Recognition of a helix and loop on NT5C by a nanobody

A surface that mixes hydrocarbon, charge and exposed backbone asks a binder to cover the nonpolar groups while leaving the polar ones with either water or a new partner. Deoxypyrimidine-specific 5' nucleotidase type C protein (NT5C) from Comamonas poses this problem where a helix bearing aliphatic and charged side chains adjoins a largely polar loop. The binder considered here is a nanobody (VHH) of 119 residues.

Target sequence: MTSSKYGPNKLAEQCSRVIFLDFDGVLHPPRAIAGARPPLEPHEIRAGWPGTFQHLGILADLLQKHSNIAVVVSSSWRIFLNDAQLGELLAPIARWYGGSIGNPQIGRDVAIRAWLELNAITDYVVLDDKPKFFPGPPGSWPTLILCESETGISDISVQQKLRDWMNLHTDSMSTATEGELRLLGQEPQRAEPV

Starting nanobody sequence: QLQLVESGGGLVQAGGSLRLSCTASGRSAIMGWFRQGPGKEREFVALIVIIRDKTYYADSVKGRFTISRDNAKNTLYLQMNSLKSEDTAVYYCAADTSRGGFSNPFEYWGKGTRVTVSS

Predicted structure:
């Protein structure tokens, strides 16, 4: 009896900007849970694993002002949980929830790149704590926001990098428009005073 | 309902080559090859994002395997060269049909074709 009411939000499917979201080391610190079988239901997770998603509220607060961002799950938790179950865990950000990067048998880097190509997305960030999942020469992953595992998104510098990306198009569009407006004889507004 | 039919499996000596085919009954957005060896879990082999003609490979097969597609025949291929005993598996074609259908697992699967690599 699987309900689709927790599935990806249709508004998120129309977004042009994407956050690929890991869980462990991003939304909560790593836990010493050895050998435990993963639970089948989100309520079992909360009951058995206190502190799970303790930083999710930070992400929810950052998202509040943005209607053109989708959150797509890249976590290995998709091995054990389908998209509706992942959505139930992410209920505080449900209106931005865009599903997952799909089959966990595909490596995280390949899955993200294929997802981007399939959905024609070029404007994204990756929020993850494990650089080993993002191989290649320097510059291969220019939008990776790397978290420290113990602090995750609670780290102020991580939050600032995410905020900078969230606001980038406003500043970048103003800069590009400034050049075009000068050609057309208009003086663009300068960046805000510090 | 998308139907996928694999063919081209068989017995081949190590170092040899084999080409697998997968004929699809309709359009899809993404297609791929997966395999399951004896006593092992199913694993990713290769993937193609159809509209972008972009291909991706598992590290274990890079440089040896090539995924390709014939749009006119609606057929996906896997060219397998320099085969090793570790490549012995049932090979499955898989597909997703919608832009948002990069799902877990993929929506549609073939019945598989067996490849046996002898030493």

Numbering runs sequentially along each chain and follows no antibody scheme. All structures and effects on binding are computed, and none has been tested by experiment.

At the outset, the nanobody's framework residues Phe34, Phe44 and Leu47 gather around Ile106 in the target loop. Its Val49, Arg52, Lys54 and Tyr56, in and beside the second complementarity-determining region (CDR2), line the target helix from Val110 to Leu118. From CDR3, Phe102 reaches target Ile101, Ala111, Trp115 and Leu118. Each design makes one replacement in the parent sequence, meaning the best nanobody so far, and is compared with it.

1. A29L enlarges a CDR1 alanine that grazes target Leu118. In the model, the replacement appears inconsequential for binding, and the parent sequence stands. The new leucine rests against Leu118, and binder Asn104 gains contact with target Pro104, but this added packing seems to be worth little.

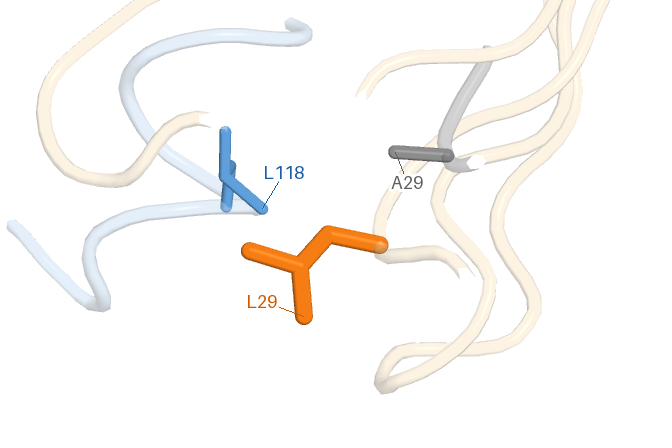
A29L beside target Leu118, with the old side chain in gray, the new one in orange and the target in blue. These views use one predicted model apiece and draw its polar contacts as dashes; some don't hold up in repeat predictions, and the text doesn't count them.

2. F106L exchanges a CDR3 phenylalanine, in light contact with target Asn103, for leucine. It is expected to weaken binding and is not kept. No reliable bound arrangement emerges, and the ring's slight contact does not explain the loss.

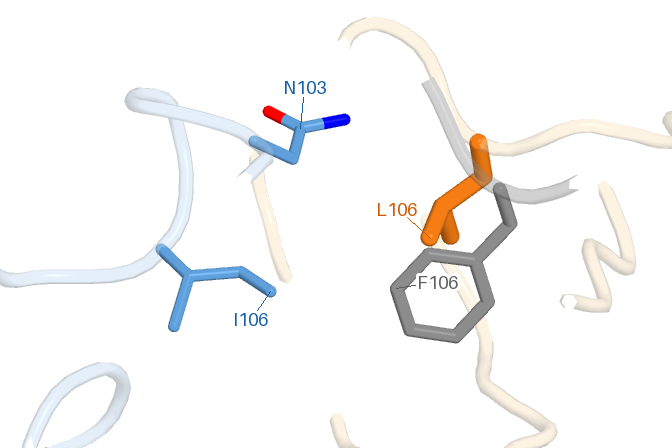
F106L with target Asn103 and Ile106.

3. R99I puts a branched hydrocarbon in place of a CDR3 arginine that brushes target Leu118 and Asn119. Our model estimates that it diminishes binding, so arginine stays. The geometry of the complex is uncertain, but a position so lightly covered by the target may suit a flexible, well-hydrated side chain better than isoleucine.

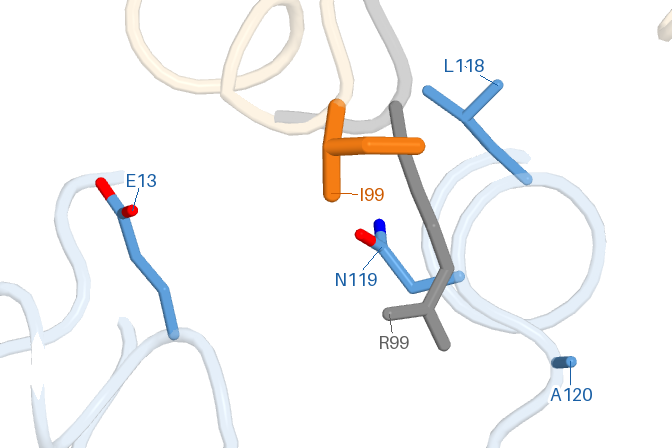
R99I laid onto the parent's pose, with target Glu13, Leu118, Asn119 and Ala120.

4. Y56W alters the strand following CDR2, where tyrosine lies against target Val110, Arg113 and Ala114 and hydrogen-bonds to the Arg113 backbone. For this replacement, the model expects binding to rise, and the design becomes the parent sequence. Tryptophan gives up the hydrogen bond but keeps the packing and extends it to target Glu117. Elsewhere, binder Asn104 meets target Pro104, while binder Phe102 leaves target Leu118. Broader coverage of the helix by the indole ring probably outweighs the losses.

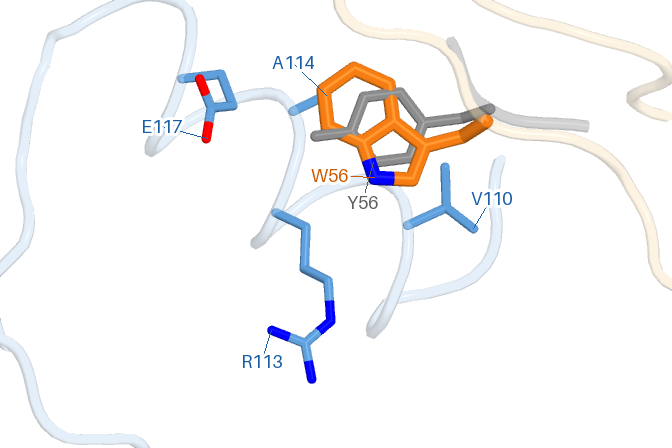
Y56W with target Val110, Arg113, Ala114 and Glu117.

5. S103L replaces a CDR3 serine whose main chain hydrogen-bonds to that of target Asn103. In the model it appears highly detrimental to binding, and serine is retained. The variant cannot be placed with confidence. Although the original bond uses no side-chain atoms, the loop may need a small residue here to present its backbone.

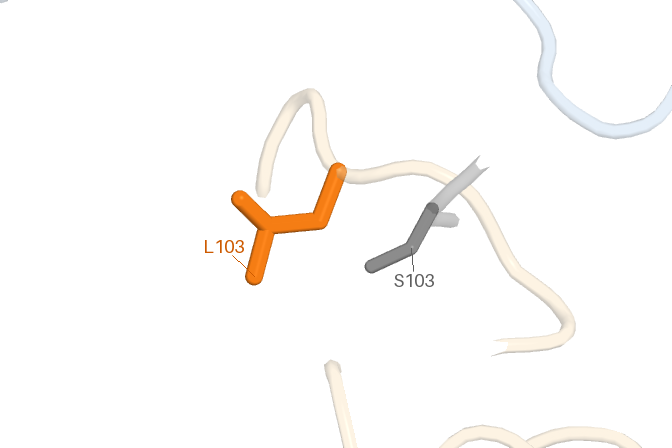
S103L, with no target residue near enough to be drawn.

6. K54H substitutes histidine for a CDR2 lysine that lies against target Glu117. It is expected to weaken binding sharply and is set aside. There is no dependable structure to inspect, but a shorter, mostly neutral ring plausibly lacks the reach and charge that suit lysine to an acidic neighbor.

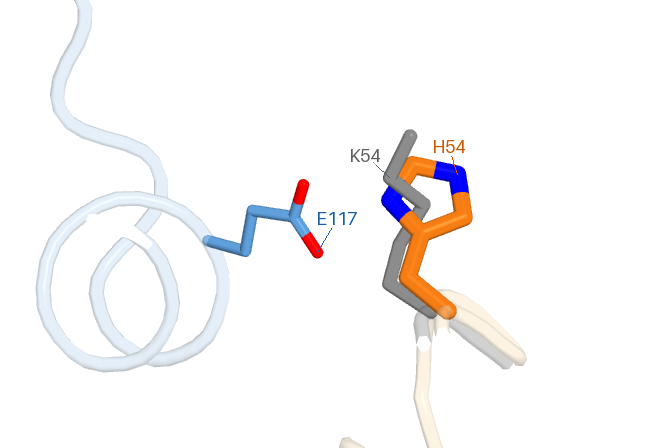
K54H with target Glu117.

7. V49M lengthens a CDR2 valine seated on target Ala114 and Leu118. Our model estimates that it greatly diminishes binding, so the parent sequence is unchanged. The nanobody finds no well-defined position, perhaps because the space against the helix is too shallow for methionine.

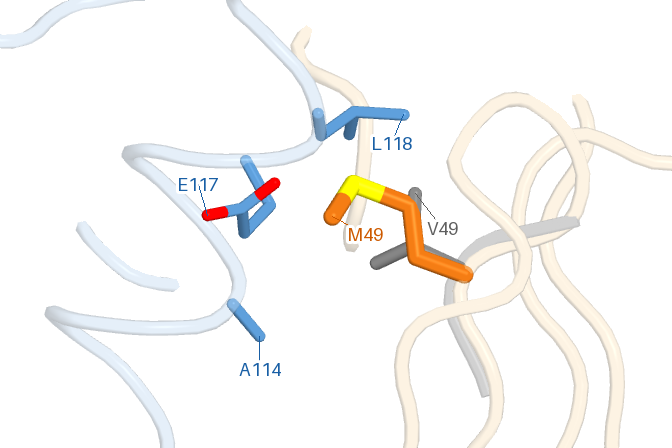
V49M laid onto the parent's pose, with target Ala114, Glu117 and Leu118.

8. G100L adds a side chain to a CDR3 glycine whose backbone hydrogen-bonds to target Asn119. Here the model expects binding to hold, and the replacement is not adopted. Leucine touches target Glu13, and its backbone bonds to target Trp115 as well as Asn119. The position evidently has room, though hydrocarbon beside a carboxylate probably offers little reward.

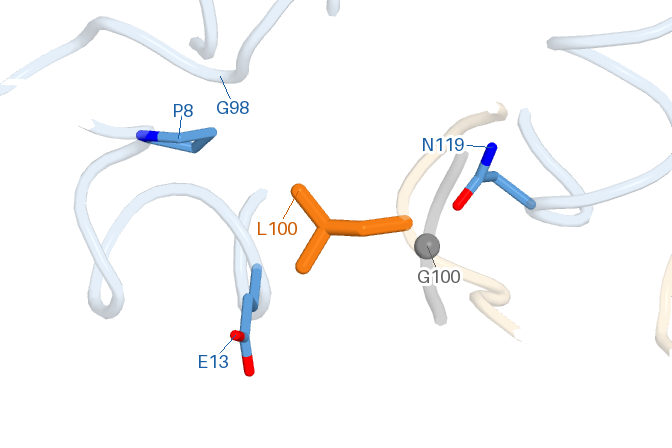
G100L with target Pro8, Glu13, Gly98 and Asn119.

9. V49L adds one carbon to the valine on target Ala114 and Leu118 and moves its branch point outward. The change appears strongly detrimental to predicted binding, and valine remains. As with methionine, the bound arrangement is unresolved. Both results suggest that compact shape matters here beyond hydrophobicity alone.

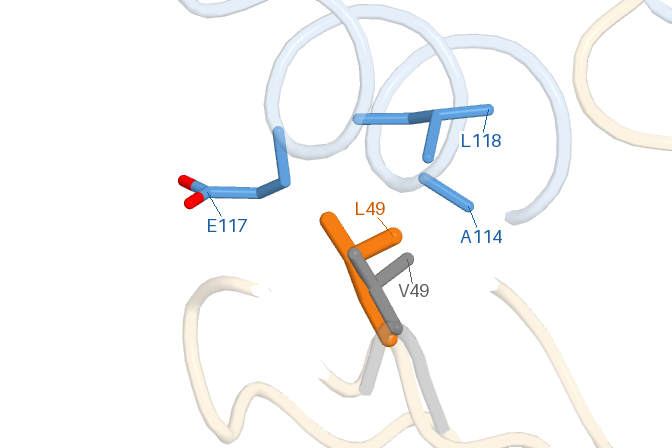
V49L superimposed on the parent's pose, with target Ala114, Glu117 and Leu118.

10. S103D introduces a carboxylate at the serine that pairs, backbone to backbone, with target Asn103. It is expected to weaken binding severely and is discarded. No trustworthy complex results. Since aspartate and leucine both fare poorly, added bulk or loss of the hydroxyl is a likelier shared cause than charge.

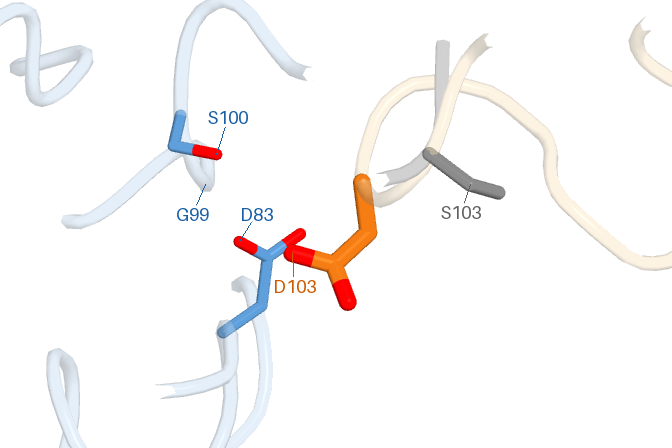
S103D laid onto the parent's pose, with target Asp83, Gly99 and Ser100.

11. W56Q exchanges the indole spanning target Val110, Arg113, Ala114 and Glu117 for a flexible amide. Our model estimates that binding is much diminished, so tryptophan is kept. The variant's placement is doubtful, but the outcome fits the view that this stretch of helix favors a broad aromatic face.

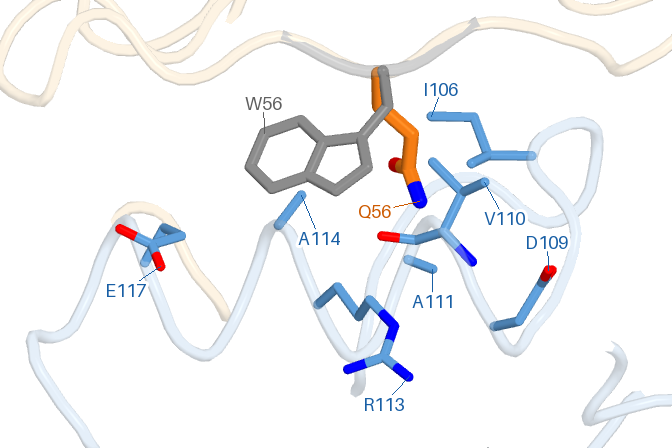
W56Q laid onto the parent's pose, with target Ile106, Asp109, Val110, Ala111, Arg113, Ala114 and Glu117.

12. R52H shortens a CDR2 arginine that rests on target Glu117 and hydrogen-bonds to its backbone. For this design, the model expects binding to fall, and the parent sequence stands. Histidine still touches Glu117 and forms a hydrogen bond with it, while binder Asn104 loses contact with target Asn103. A neutral hydrogen bond may be a poor substitute for a positive charge near this glutamate.

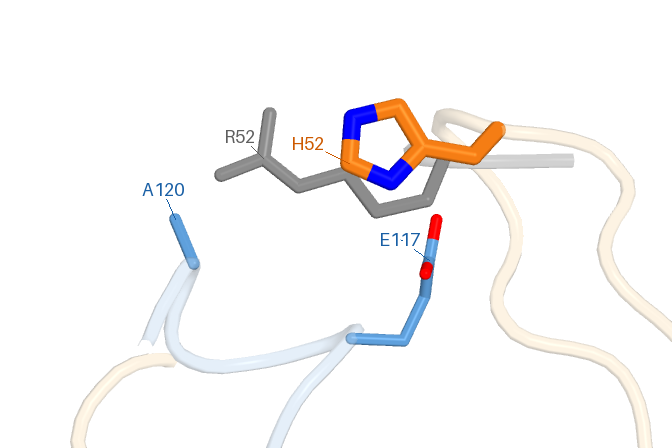
R52H with target Glu117 and Ala120.

13. K54Y places a phenol ring where lysine meets target Glu117. In the model it appears very detrimental to binding and is not carried forward. No convincing pose is found. Tyrosine, like histidine, replaces a flexible cation with a rigid ring, so either charge or shape could be responsible.

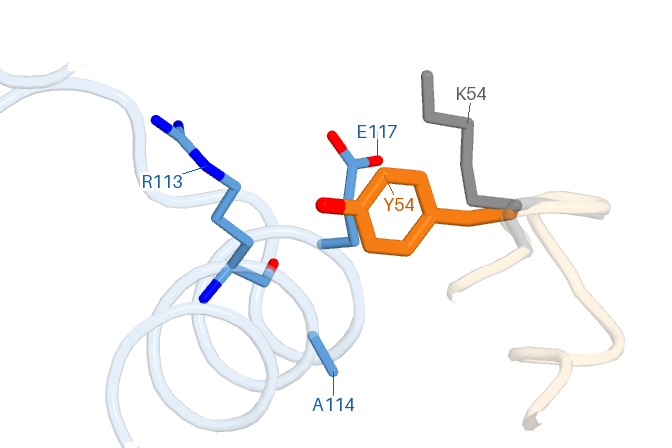
K54Y superimposed on the parent's pose, with target Arg113, Ala114 and Glu117.

14. G100K installs a long, cationic side chain at the glycine whose backbone bonds to target Asn119. It is expected to improve binding and joins Y56W in the parent sequence. Lysine lies against target Glu13 and forms a salt bridge with it, the Asn119 bond lapses, and binder Phe102 gains contact with target Asn103. Because leucine also reaches Glu13 without benefit, charge pairing is the likely source of the gain.

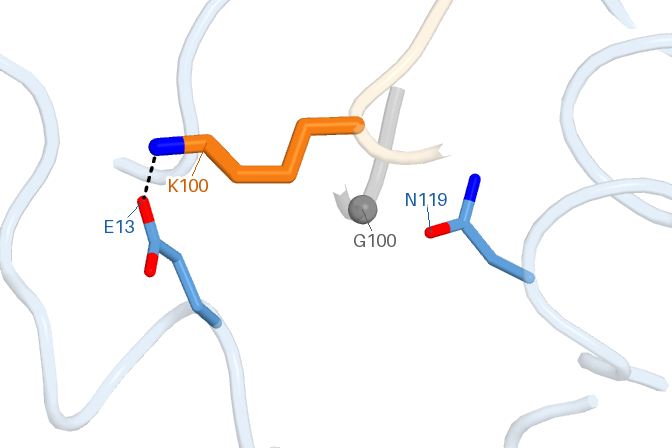
G100K with target Glu13 and Asn119.

15. F106V trims the CDR3 phenylalanine, which in the current parent sequence leans on target Asn103 and Ile106. Our model estimates that it greatly boosts binding, and the design becomes the new parent sequence. Valine itself only skims Asn103, but contacts shift elsewhere. Binder Lys100 leaves target Glu13 for a salt bridge with target Asp83, binder Arg99 hydrogen-bonds to target Asn119, and binder Leu47 reaches target Val110. Binder Trp56 and Phe102 lose their packing against target Ala114 and Asn103, respectively. The benefit may therefore be indirect, with a short, beta-branched residue letting CDR3 settle differently. Leucine's opposite result comes from an earlier parent sequence, so shape and context cannot be separated.

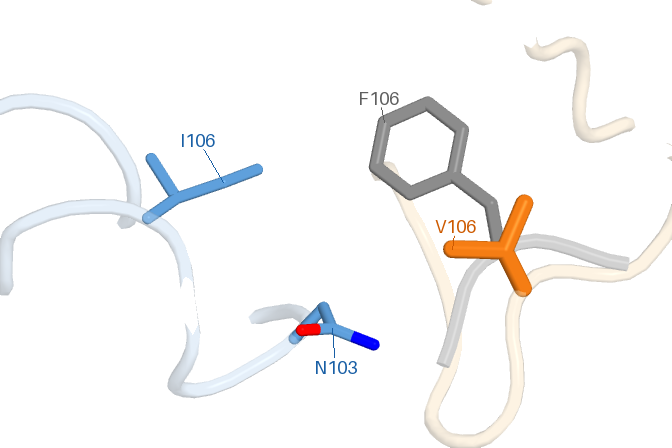
F106V with target Asn103 and Ile106.

16. K100D reverses the charge of the lysine that now pairs with target Asp83. That lysine also hydrogen-bonds to target Ser100, lies along Ile101 and Gly102, and shares a backbone bond with the latter. For K100D, the model expects binding to fall steeply, so lysine is retained. Aspartate keeps the backbone bond, touches target Ser100 and Trp115 and hydrogen-bonds to Trp115, but it sits close to the like charge of Asp83. Binder Leu47 and Trp56 gain contact with target Ala114, and binder Asn104 bonds to the backbone of target Ile79. Trading a salt bridge for repulsion probably overwhelms these additions.

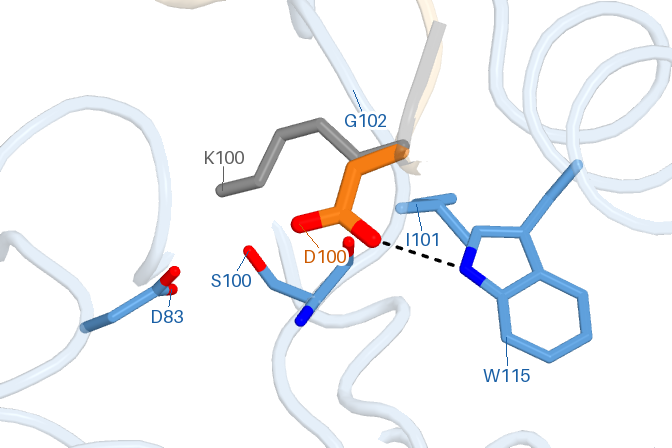
K100D with target Asp83, Ser100, Ile101, Gly102 and Trp115.

17. A29L revisits, in the present parent sequence, the alanine at the fringe of target Leu118. It appears inconsequential for predicted binding, and alanine stays. This time leucine makes only glancing contact with Leu118, and binder Arg99 loses a hydrogen bond to target Asn119. The position seems peripheral in both settings.

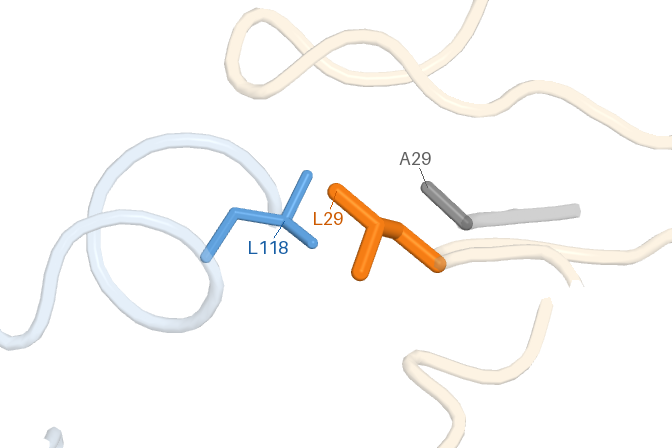
A29L with target Leu118.

18. T55S removes a methyl group from a threonine at the end of CDR2 that has no persistent contact with the target. It is expected to leave binding as is, and the parent sequence is kept. Serine likewise finds no steady partner, although binder Leu47 gains contact with target Ala114. This side chain probably points away from the helix that its neighbors engage.

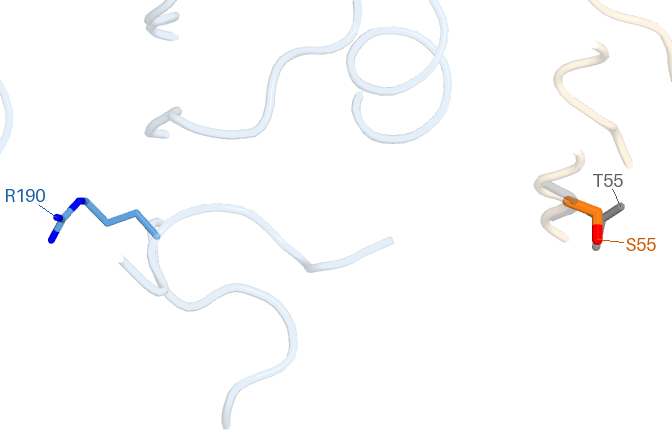
T55S with target Arg190.

The best design overall is Y56W+G100K+F106V, from design 15. It is predicted to bind far better than the starting nanobody, and its interface is modeled with confidence.

Final nanobody sequence: QLQLVESGGGLVQAGGSLRLSCTASGRSAIMGWFRQGPGKEREFVALIVIIRDKTWYADSVKGRFTISRDNAKNTLYLQMNSLKSEDTAVYYCAADTSRKGFSNPVEYWGKGTRVTVSS

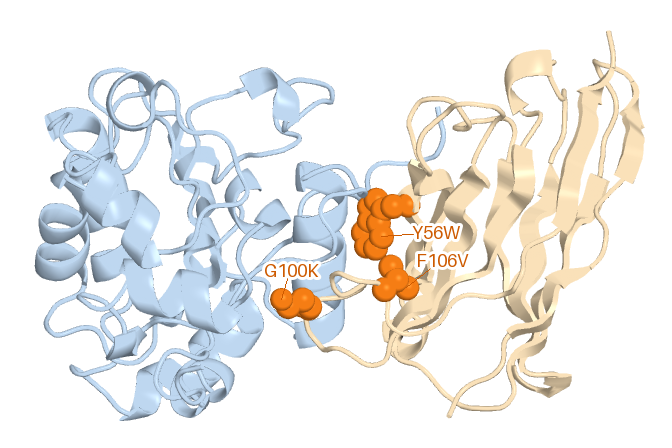
The whole final complex, with the target in pale blue, the nanobody in pale orange and the side chains of Y56W+G100K+F106V as orange spheres.

Along the target helix, the predictions favor a broad aromatic residue at binder position 56, with tryptophan covering target Val110, Arg113 and Glu117, and a compact valine at position 49 against target Ala114 and Leu118. They also favor flexible cations, binder Arg52 and Lys54, beside target Glu117. The nanobody's Phe34, Phe44 and Leu47 surround target Ile106 in both the starting and final complexes, although no replacement tests their contribution.

In CDR3, the predictions favor lysine at position 100, within reach of target Asp83, and serine at position 103, where the backbone bonds to target Asn103. With Trp56 and Lys100 present, the binder does better with valine than phenylalanine at position 106, apparently through contacts made elsewhere. The replacements to avoid are longer side chains at binder position 49, rings in place of the cations at 52 and 54, glutamine at 56, isoleucine at 99, an acid at 100 and larger residues at 103. On this modeled surface, added contact alone counts for little unless shape and charge also match.